# A nanobody against an HTH hxlR-type domain-containing protein

Target, an HTH hxlR-type domain-containing protein from Eubacteriales: MADIKIKKDHCPLILTHSLIGGKWKLKILWHILQGDNRFSELKKEIPGISEKVLYSNLKELEDARLLYREVIKEKKPSVIRYRLSEEGVEVRALIDAAHRFANRYAKKHIHTKK

Starting nanobody, numbered sequentially along the chain: QVQLVESGGGLVQAGGSLRLSCAASGATFLILGTTWFRQAPGKEREFVAAVNNYNGKTTYLPSVKGRFTISRDNAKNTVYLQMSSLKPEDTAVYYCGGSRYGAPGSPSDVDYWGQGTQVTVSS

Predicted starting complex, target first:
Amino acid sequence: MADIKIKKDHCPLILTHSLIGGKWKLKILWHILQGDNRFSELKKEIPGISEKVLYSNLKELEDARLLYREVIKEKKPSVIRYRLSEEGVEVRALIDAAHRFANRYAKKHIHTKK
Amino acid sequence: QVQLVESGGGLVQAGGSLRLSCAASGATFLILGTTWFRQAPGKEREFVAAVNNYNGKTTYLPSVKGRFTISRDNAKNTVYLQMSSLKPEDTAVYYCGGSRYGAPGSPSDVDYWGQGTQVTVSS
């Protein structure tokens, strides 16, 4: 199994963006933190995401070792579910900081633009 | 490493109350959801109650809703199960489970188990 590697001139912020950047990944992780751990729940709770885009983003998060895909075989039909890795749980701190930043930013700009 | 330790079990008369504690130690940030399960002799572990450690949302087995309350003390990394109006049917070993799921609903969701605490409700 190949490790995810950065070049020896790495920047931790570039690594972070490569792992969790883009339109959907933080939103997906945020919903998993909220308890939405099944594909159908994530599709329902994330407005505007297609099944194809959700699947590809989940695959990328899995490839980054931030979550695991599980098949629940005792159910008929089989259910696909996602569990955060220990590294994936650590993204919680980044999501919390992003919420604080965005909420303060929006409060300031929404009030001043009125 | 995460460790979970249950306490507070014992023998109680029907109609009585007990408070179970689940104290977490080690890398407790890994616990996104905490769940109580119970197992009576010869039965499978049954979901009782869960709390999402991230947003505080709680979920209950319908037969215990209104009688049991799950809560979390953030400062102590401890989750409680307050059990009231206890019935002989509530007799079981109660297990605390920690999960990297925010809403664990089955034993397969649990990443970290405690050793269990016996609750016996006499008629």

All structures and effects described here come from computational prediction, and real binding may differ.

## The helical face

The first variant is L30N+Y54K. In the binder's CDR1, L30 rests against target E86. In CDR2, Y54 lies against the target's helical residues W30, L33, Q34, R92 and D96, and hydrogen bonds to D96. Predicted affinity falls, and the starting nanobody remains the working design. No reliable pose emerges. Losing the broad aromatic surface of Y54 is a plausible cause, but the two swaps cannot be separated.

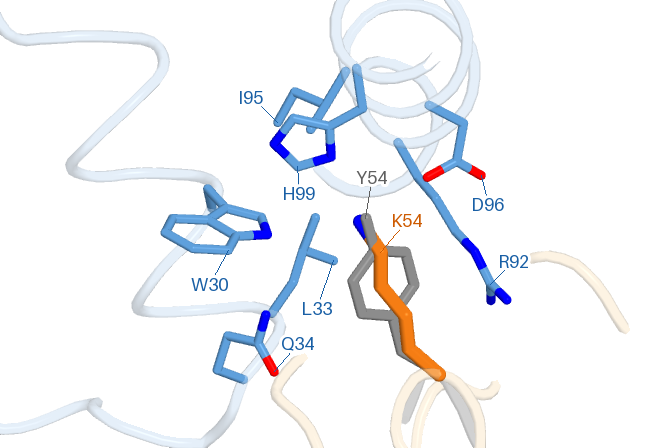
Y54K, with the variant overlaid on the earlier pose, shows the old side chain in gray, the new one in orange and target residues including W30, L33 and D96 in blue. These views use one predicted model apiece and draw its polar contacts as dashes; some don't hold up in repeat predictions, and the text doesn't count them.

## CDR3 beside the target's strand

A103H enlarges a CDR3 residue that touches G35 in a target loop. Predicted binding is essentially unchanged, and the swap is not kept. Histidine finds no lasting partner, and binder Y54 stops packing against target D96. The small contact with G35 probably contributes little.

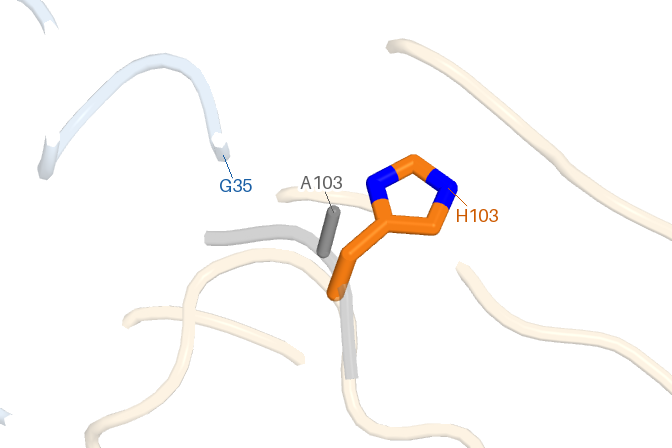
A103H is shown beside target G35.

G33A+Y101V alters both CDR1 and CDR3. Binder G33 has no steady contact, while Y101 lies against target N37, R81 and R83 and hydrogen bonds to E70. The variant is predicted to bind more tightly and becomes the working design. A33 also stays clear of the target, and V101 keeps the packing on R81 and R83 without the bond to E70. Binder N55 shifts its hydrogen bond to the backbone of target Q34, while L32 and Y54 lose some packing. A compact valine may suit the arginines' hydrocarbon stems, or alanine may stiffen CDR1; neither swap can take sole credit.

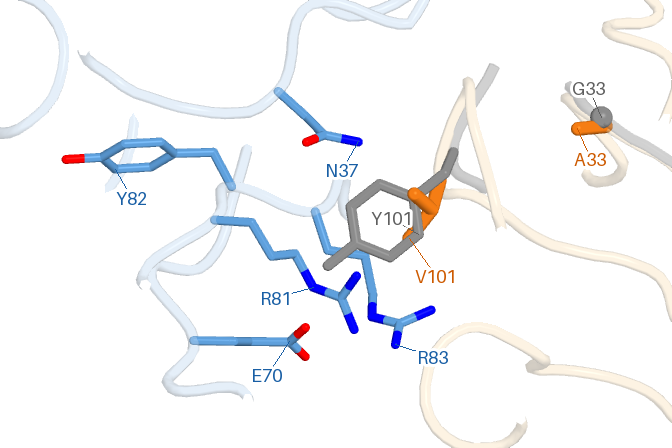
Y101V, from G33A+Y101V, is shown with target N37, E70, R81 and R83.

V101T+S106R puts a hydroxyl on the binder residue that packs against target R81 and R83, and a positive charge at S106, which has no steady partner. The result is a predicted loss, so both swaps are dropped. T101 trades its packing for a hydrogen bond to target N37. R106 reaches target I72 and forms a salt bridge with E74, but also approaches the positive R81. Lost packing or charge repulsion may outweigh the new contacts, which include a salt bridge from binder R100 to target E86.

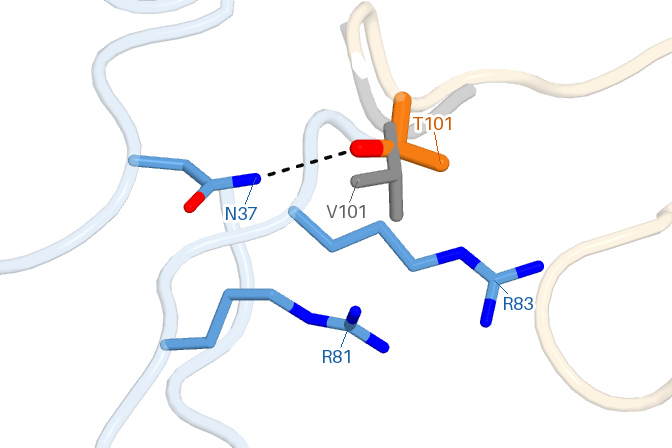
V101T is shown with target N37, R81 and R83.

## Contacts along the helices and strand

Y54T+D111E shortens the binder's tyrosine over target W30, L33, Q34 and R92, and lengthens the CDR3 aspartate that forms a salt bridge with target R83. Predicted affinity falls sharply, and neither swap is retained. The model cannot place this variant with confidence. Threonine probably covers too little of the helical surface, though the longer acid could also disturb the pairing with R83.

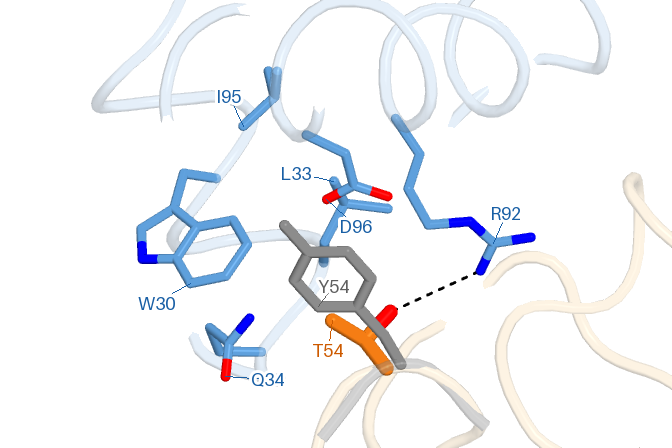
Y54T is shown among target W30, L33, Q34, R92 and D96.

L32Q replaces a CDR1 leucine that packs against target L33. This single swap has a strongly negative predicted effect and is set aside. No dependable binding arrangement is found. The likely reason is that a polar amide gives up water to sit against a hydrophobic patch that offers it little hydrogen bonding in return.

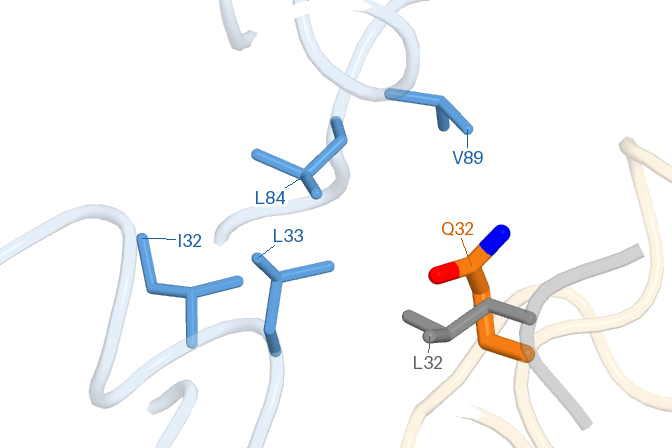
L32Q is shown with target I32, L33, L84 and V89.

L30V trims the binder leucine that rests on target E86. Predicted binding is improved, and V30 joins the working design. Valine keeps the same contact, while the backbone of neighbouring F29 gains a hydrogen bond to target R92, and binder N55 gains packing and a hydrogen bond with target Q34. The shorter, branched side chain may let the binder settle more closely onto the helices.

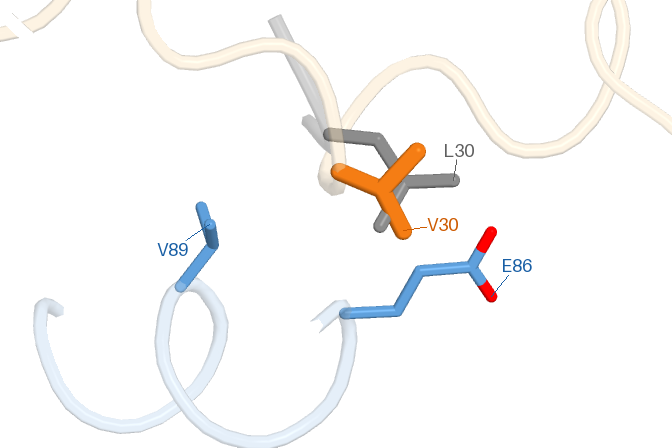
L30V is shown beside target E86 and V89.

## CDR3 and the target's loops

G102N+D109E changes two CDR3 residues. G102 only grazes target I32, L33, G35 and N37. D109 forms a salt bridge with target R81, and its backbone hydrogen bonds to R83. The variant is predicted to bind much more weakly and is discarded. Its pose is uncertain. Asparagine may crowd the space that glycine occupies, or glutamate may misalign the salt bridge.

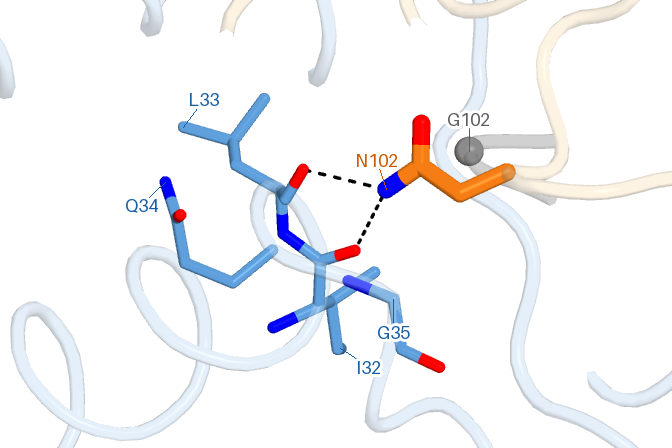
G102N is shown against target I32, L33, Q34 and G35.

S106Q lengthens a binder serine that has no steady contact with the target. It brings a large predicted gain and is carried forward. Q106 packs against I72 and E74 in a target loop, and the binder's P107 and S108 now touch E74 and K73, respectively. Binder R100 adds a backbone-to-backbone hydrogen bond with target L84, although N55 loses its packing on Q34. Glutamine seems long enough to engage this loop without bringing a charge near target R81, which may steady much of CDR3.

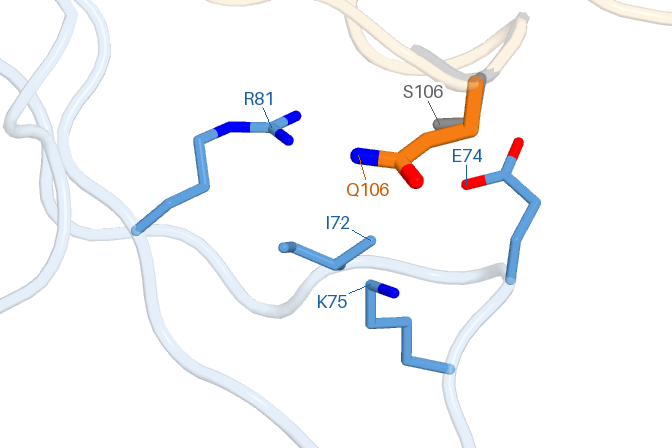
S106Q is shown with target I72, E74, K75 and R81.

## Around target L33 and Q34

L32Q is now made in the updated working design, where binder L32 touches both L33 and V89 of the target. Predicted binding is greatly reduced, and leucine stays. Once more, no convincing pose is obtained. The added CDR3 contacts apparently cannot make up for a polar group in this hydrophobic patch.

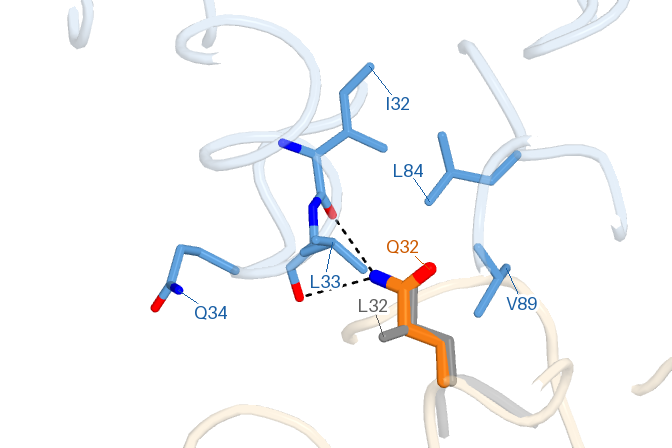
L32Q is shown near target L33, Q34, L84 and V89.

F29Y+G102R adds a hydroxyl to the CDR1 ring that packs on target E90, and a long, charged side chain where binder G102 skims target I32, L33, G35 and N37. A large predicted loss follows, leaving the working design as it is. The complex has no well-defined arrangement. Arginine is the likelier culprit, since it adds far more bulk, but F29Y is not tested alone.

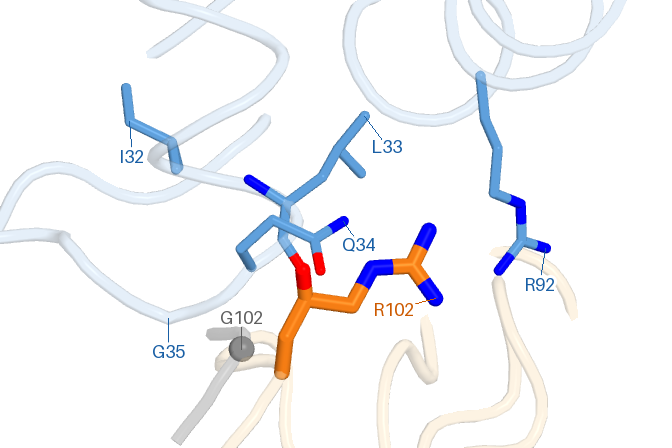
G102R is shown with target I32, L33, Q34, G35 and R92.

Y54Q changes only the binder tyrosine that spans target W30, L33, Q34, R92 and D96 and hydrogen bonds to D96. Predicted affinity drops steeply, so tyrosine is retained. The model settles on no trustworthy pose. Glutamine can donate a hydrogen bond but lacks a broad ring. Together with the lysine and threonine variants, this suggests that the site needs aromatic packing and that polarity alone is insufficient.

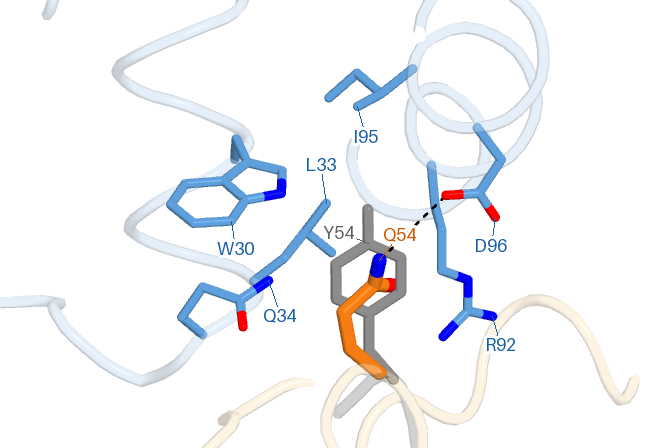
Y54Q is shown among target W30, L33, Q34, R92 and D96.

N55H replaces the CDR2 asparagine that hydrogen bonds to the backbone of target Q34. The predicted effect is strongly negative, and the swap is rejected. H55 keeps that bond and even adds packing on Q34. The losses appear in CDR3: R100 gives up its backbone-to-backbone bond with target L84, V101 leaves R81, and A103 leaves G35. The larger ring may tilt the binder, gaining a local contact at the expense of distant ones.

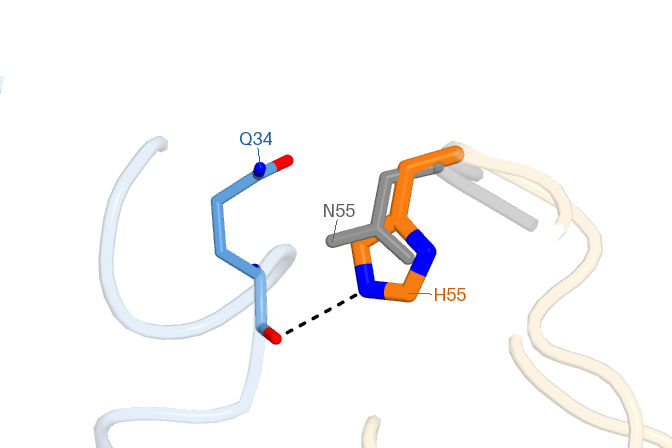
N55H is shown beside target Q34.

G102F introduces an aromatic ring where the binder's glycine lightly brushes target I32, L33, G35 and N37. On its own, it is predicted to bind much more weakly, and G102 is kept. No credible docking results. As with the asparagine and arginine variants, there is probably no room for the side chain, or the loop needs a backbone shape that glycine adopts most easily. Faint contacts need not mean empty space.

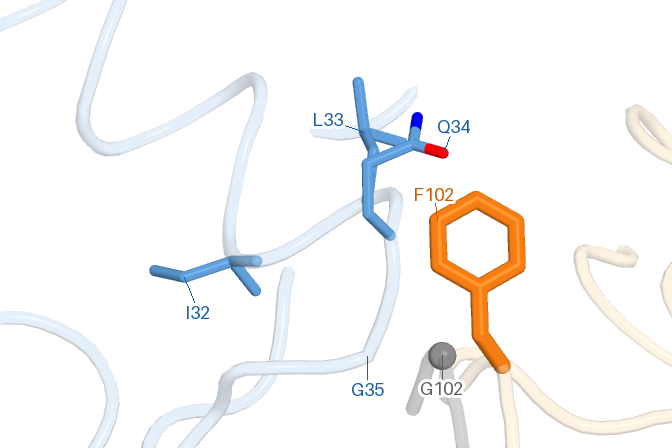
G102F is shown against target I32, L33, Q34 and G35.

## The span of CDR3 and its CDR1 neighbour

R100H+Y112N alters two CDR3 residues. R100 runs along target R83, L84, S85, E86 and V89 and hydrogen bonds to the L84 backbone, despite the like charge of R83. Y112 hydrogen bonds to target E86. Predicted binding is much reduced, and both swaps are abandoned. H100 keeps a bond to L84 and packs on E86 and V89, but loses the backbone pairing and its packing on R83, L84 and S85. N112 has no stable partner, and binder N55, V101 and S108 also lose contacts. The original side chains' reach probably matters more than relief from charge repulsion, though the share of each swap is unknown.

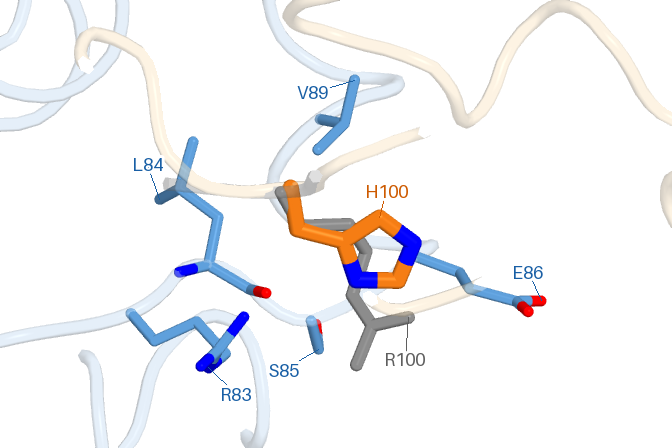
R100H is shown along target R83, L84, S85, E86 and V89.

Q106R places a positive charge on the binder residue that packs against target I72 and E74. Predicted affinity falls markedly, so glutamine remains. R106 loses this packing and lies close to target R81. The loop contacts of binder P107 and S108 disappear, as does the backbone pairing of R100 with target L84. Arginine at 106 also neared R81 in V101T+S106R, so repulsion is a plausible factor in both variants.

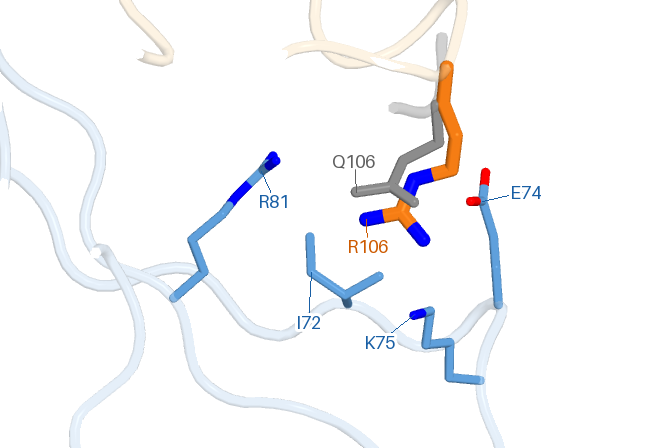
Q106R is shown with target I72, E74, K75 and R81.

F29L+G102R removes the binder's ring from target E90 and puts arginine in place of the glycine beside target I32, L33, G35 and N37. The outcome is a large predicted loss, and neither swap is adopted. The binder's placement is again unreliable. Every variant that replaces G102 fares badly, so crowding there could explain the result, and the effect of F29L stays unresolved.

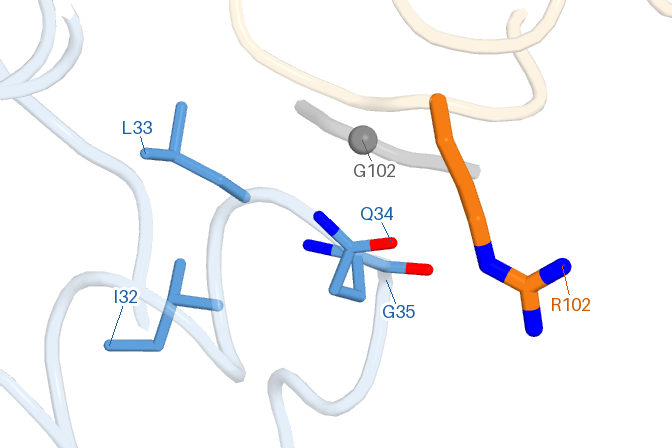
G102R is shown against target I32, L33, Q34 and G35.

## The whole interface

The best design carries L30V+G33A+Y101V+S106Q. It has a confidently modelled interface and is predicted to bind much more tightly than the starting nanobody.

Final sequence: QVQLVESGGGLVQAGGSLRLSCAASGATFVILATTWFRQAPGKEREFVAAVNNYNGKTTYLPSVKGRFTISRDNAKNTVYLQMSSLKPEDTAVYYCGGSRVGAPGQPSDVDYWGQGTQVTVSS

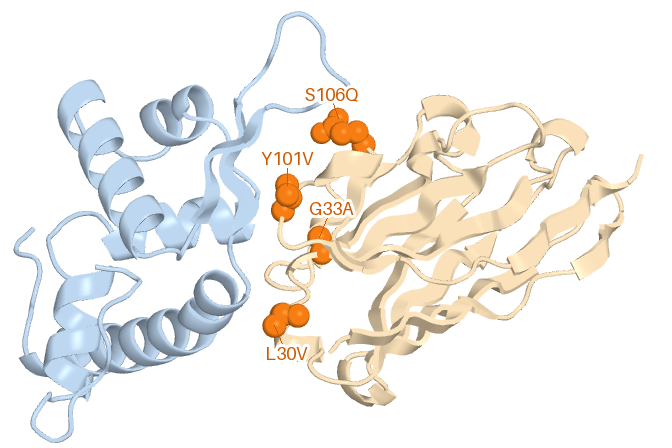
The final complex has the target in pale blue, the binder in pale orange and the side chains that differ from the start as orange spheres.

On the target's helices, the predictions favor hydrophobic binder L32 against L33 and V89, and aromatic Y54 across W30, L33, Q34 and R92, with its hydroxyl directed toward D96. They also prefer modest side chains nearby: valine at binder position 30 against E86, and asparagine at 55 for the backbone of Q34.

Along the strand and loops, they favor glycine at binder position 102 and a long, neutral glutamine at 106 to reach target I72 and E74. The modelled interface also draws on R100 along target R83 to E86, V101 against R81 and R83, and salt bridges from D109 and D111 to those same arginines. These binder positions were changed only in pairs, so their individual requirements are less certain.

The predictions argue against a polar side chain at binder position 32, loss of the ring at 54, added bulk at 55 or 102, and a positive charge at 106 near target R81.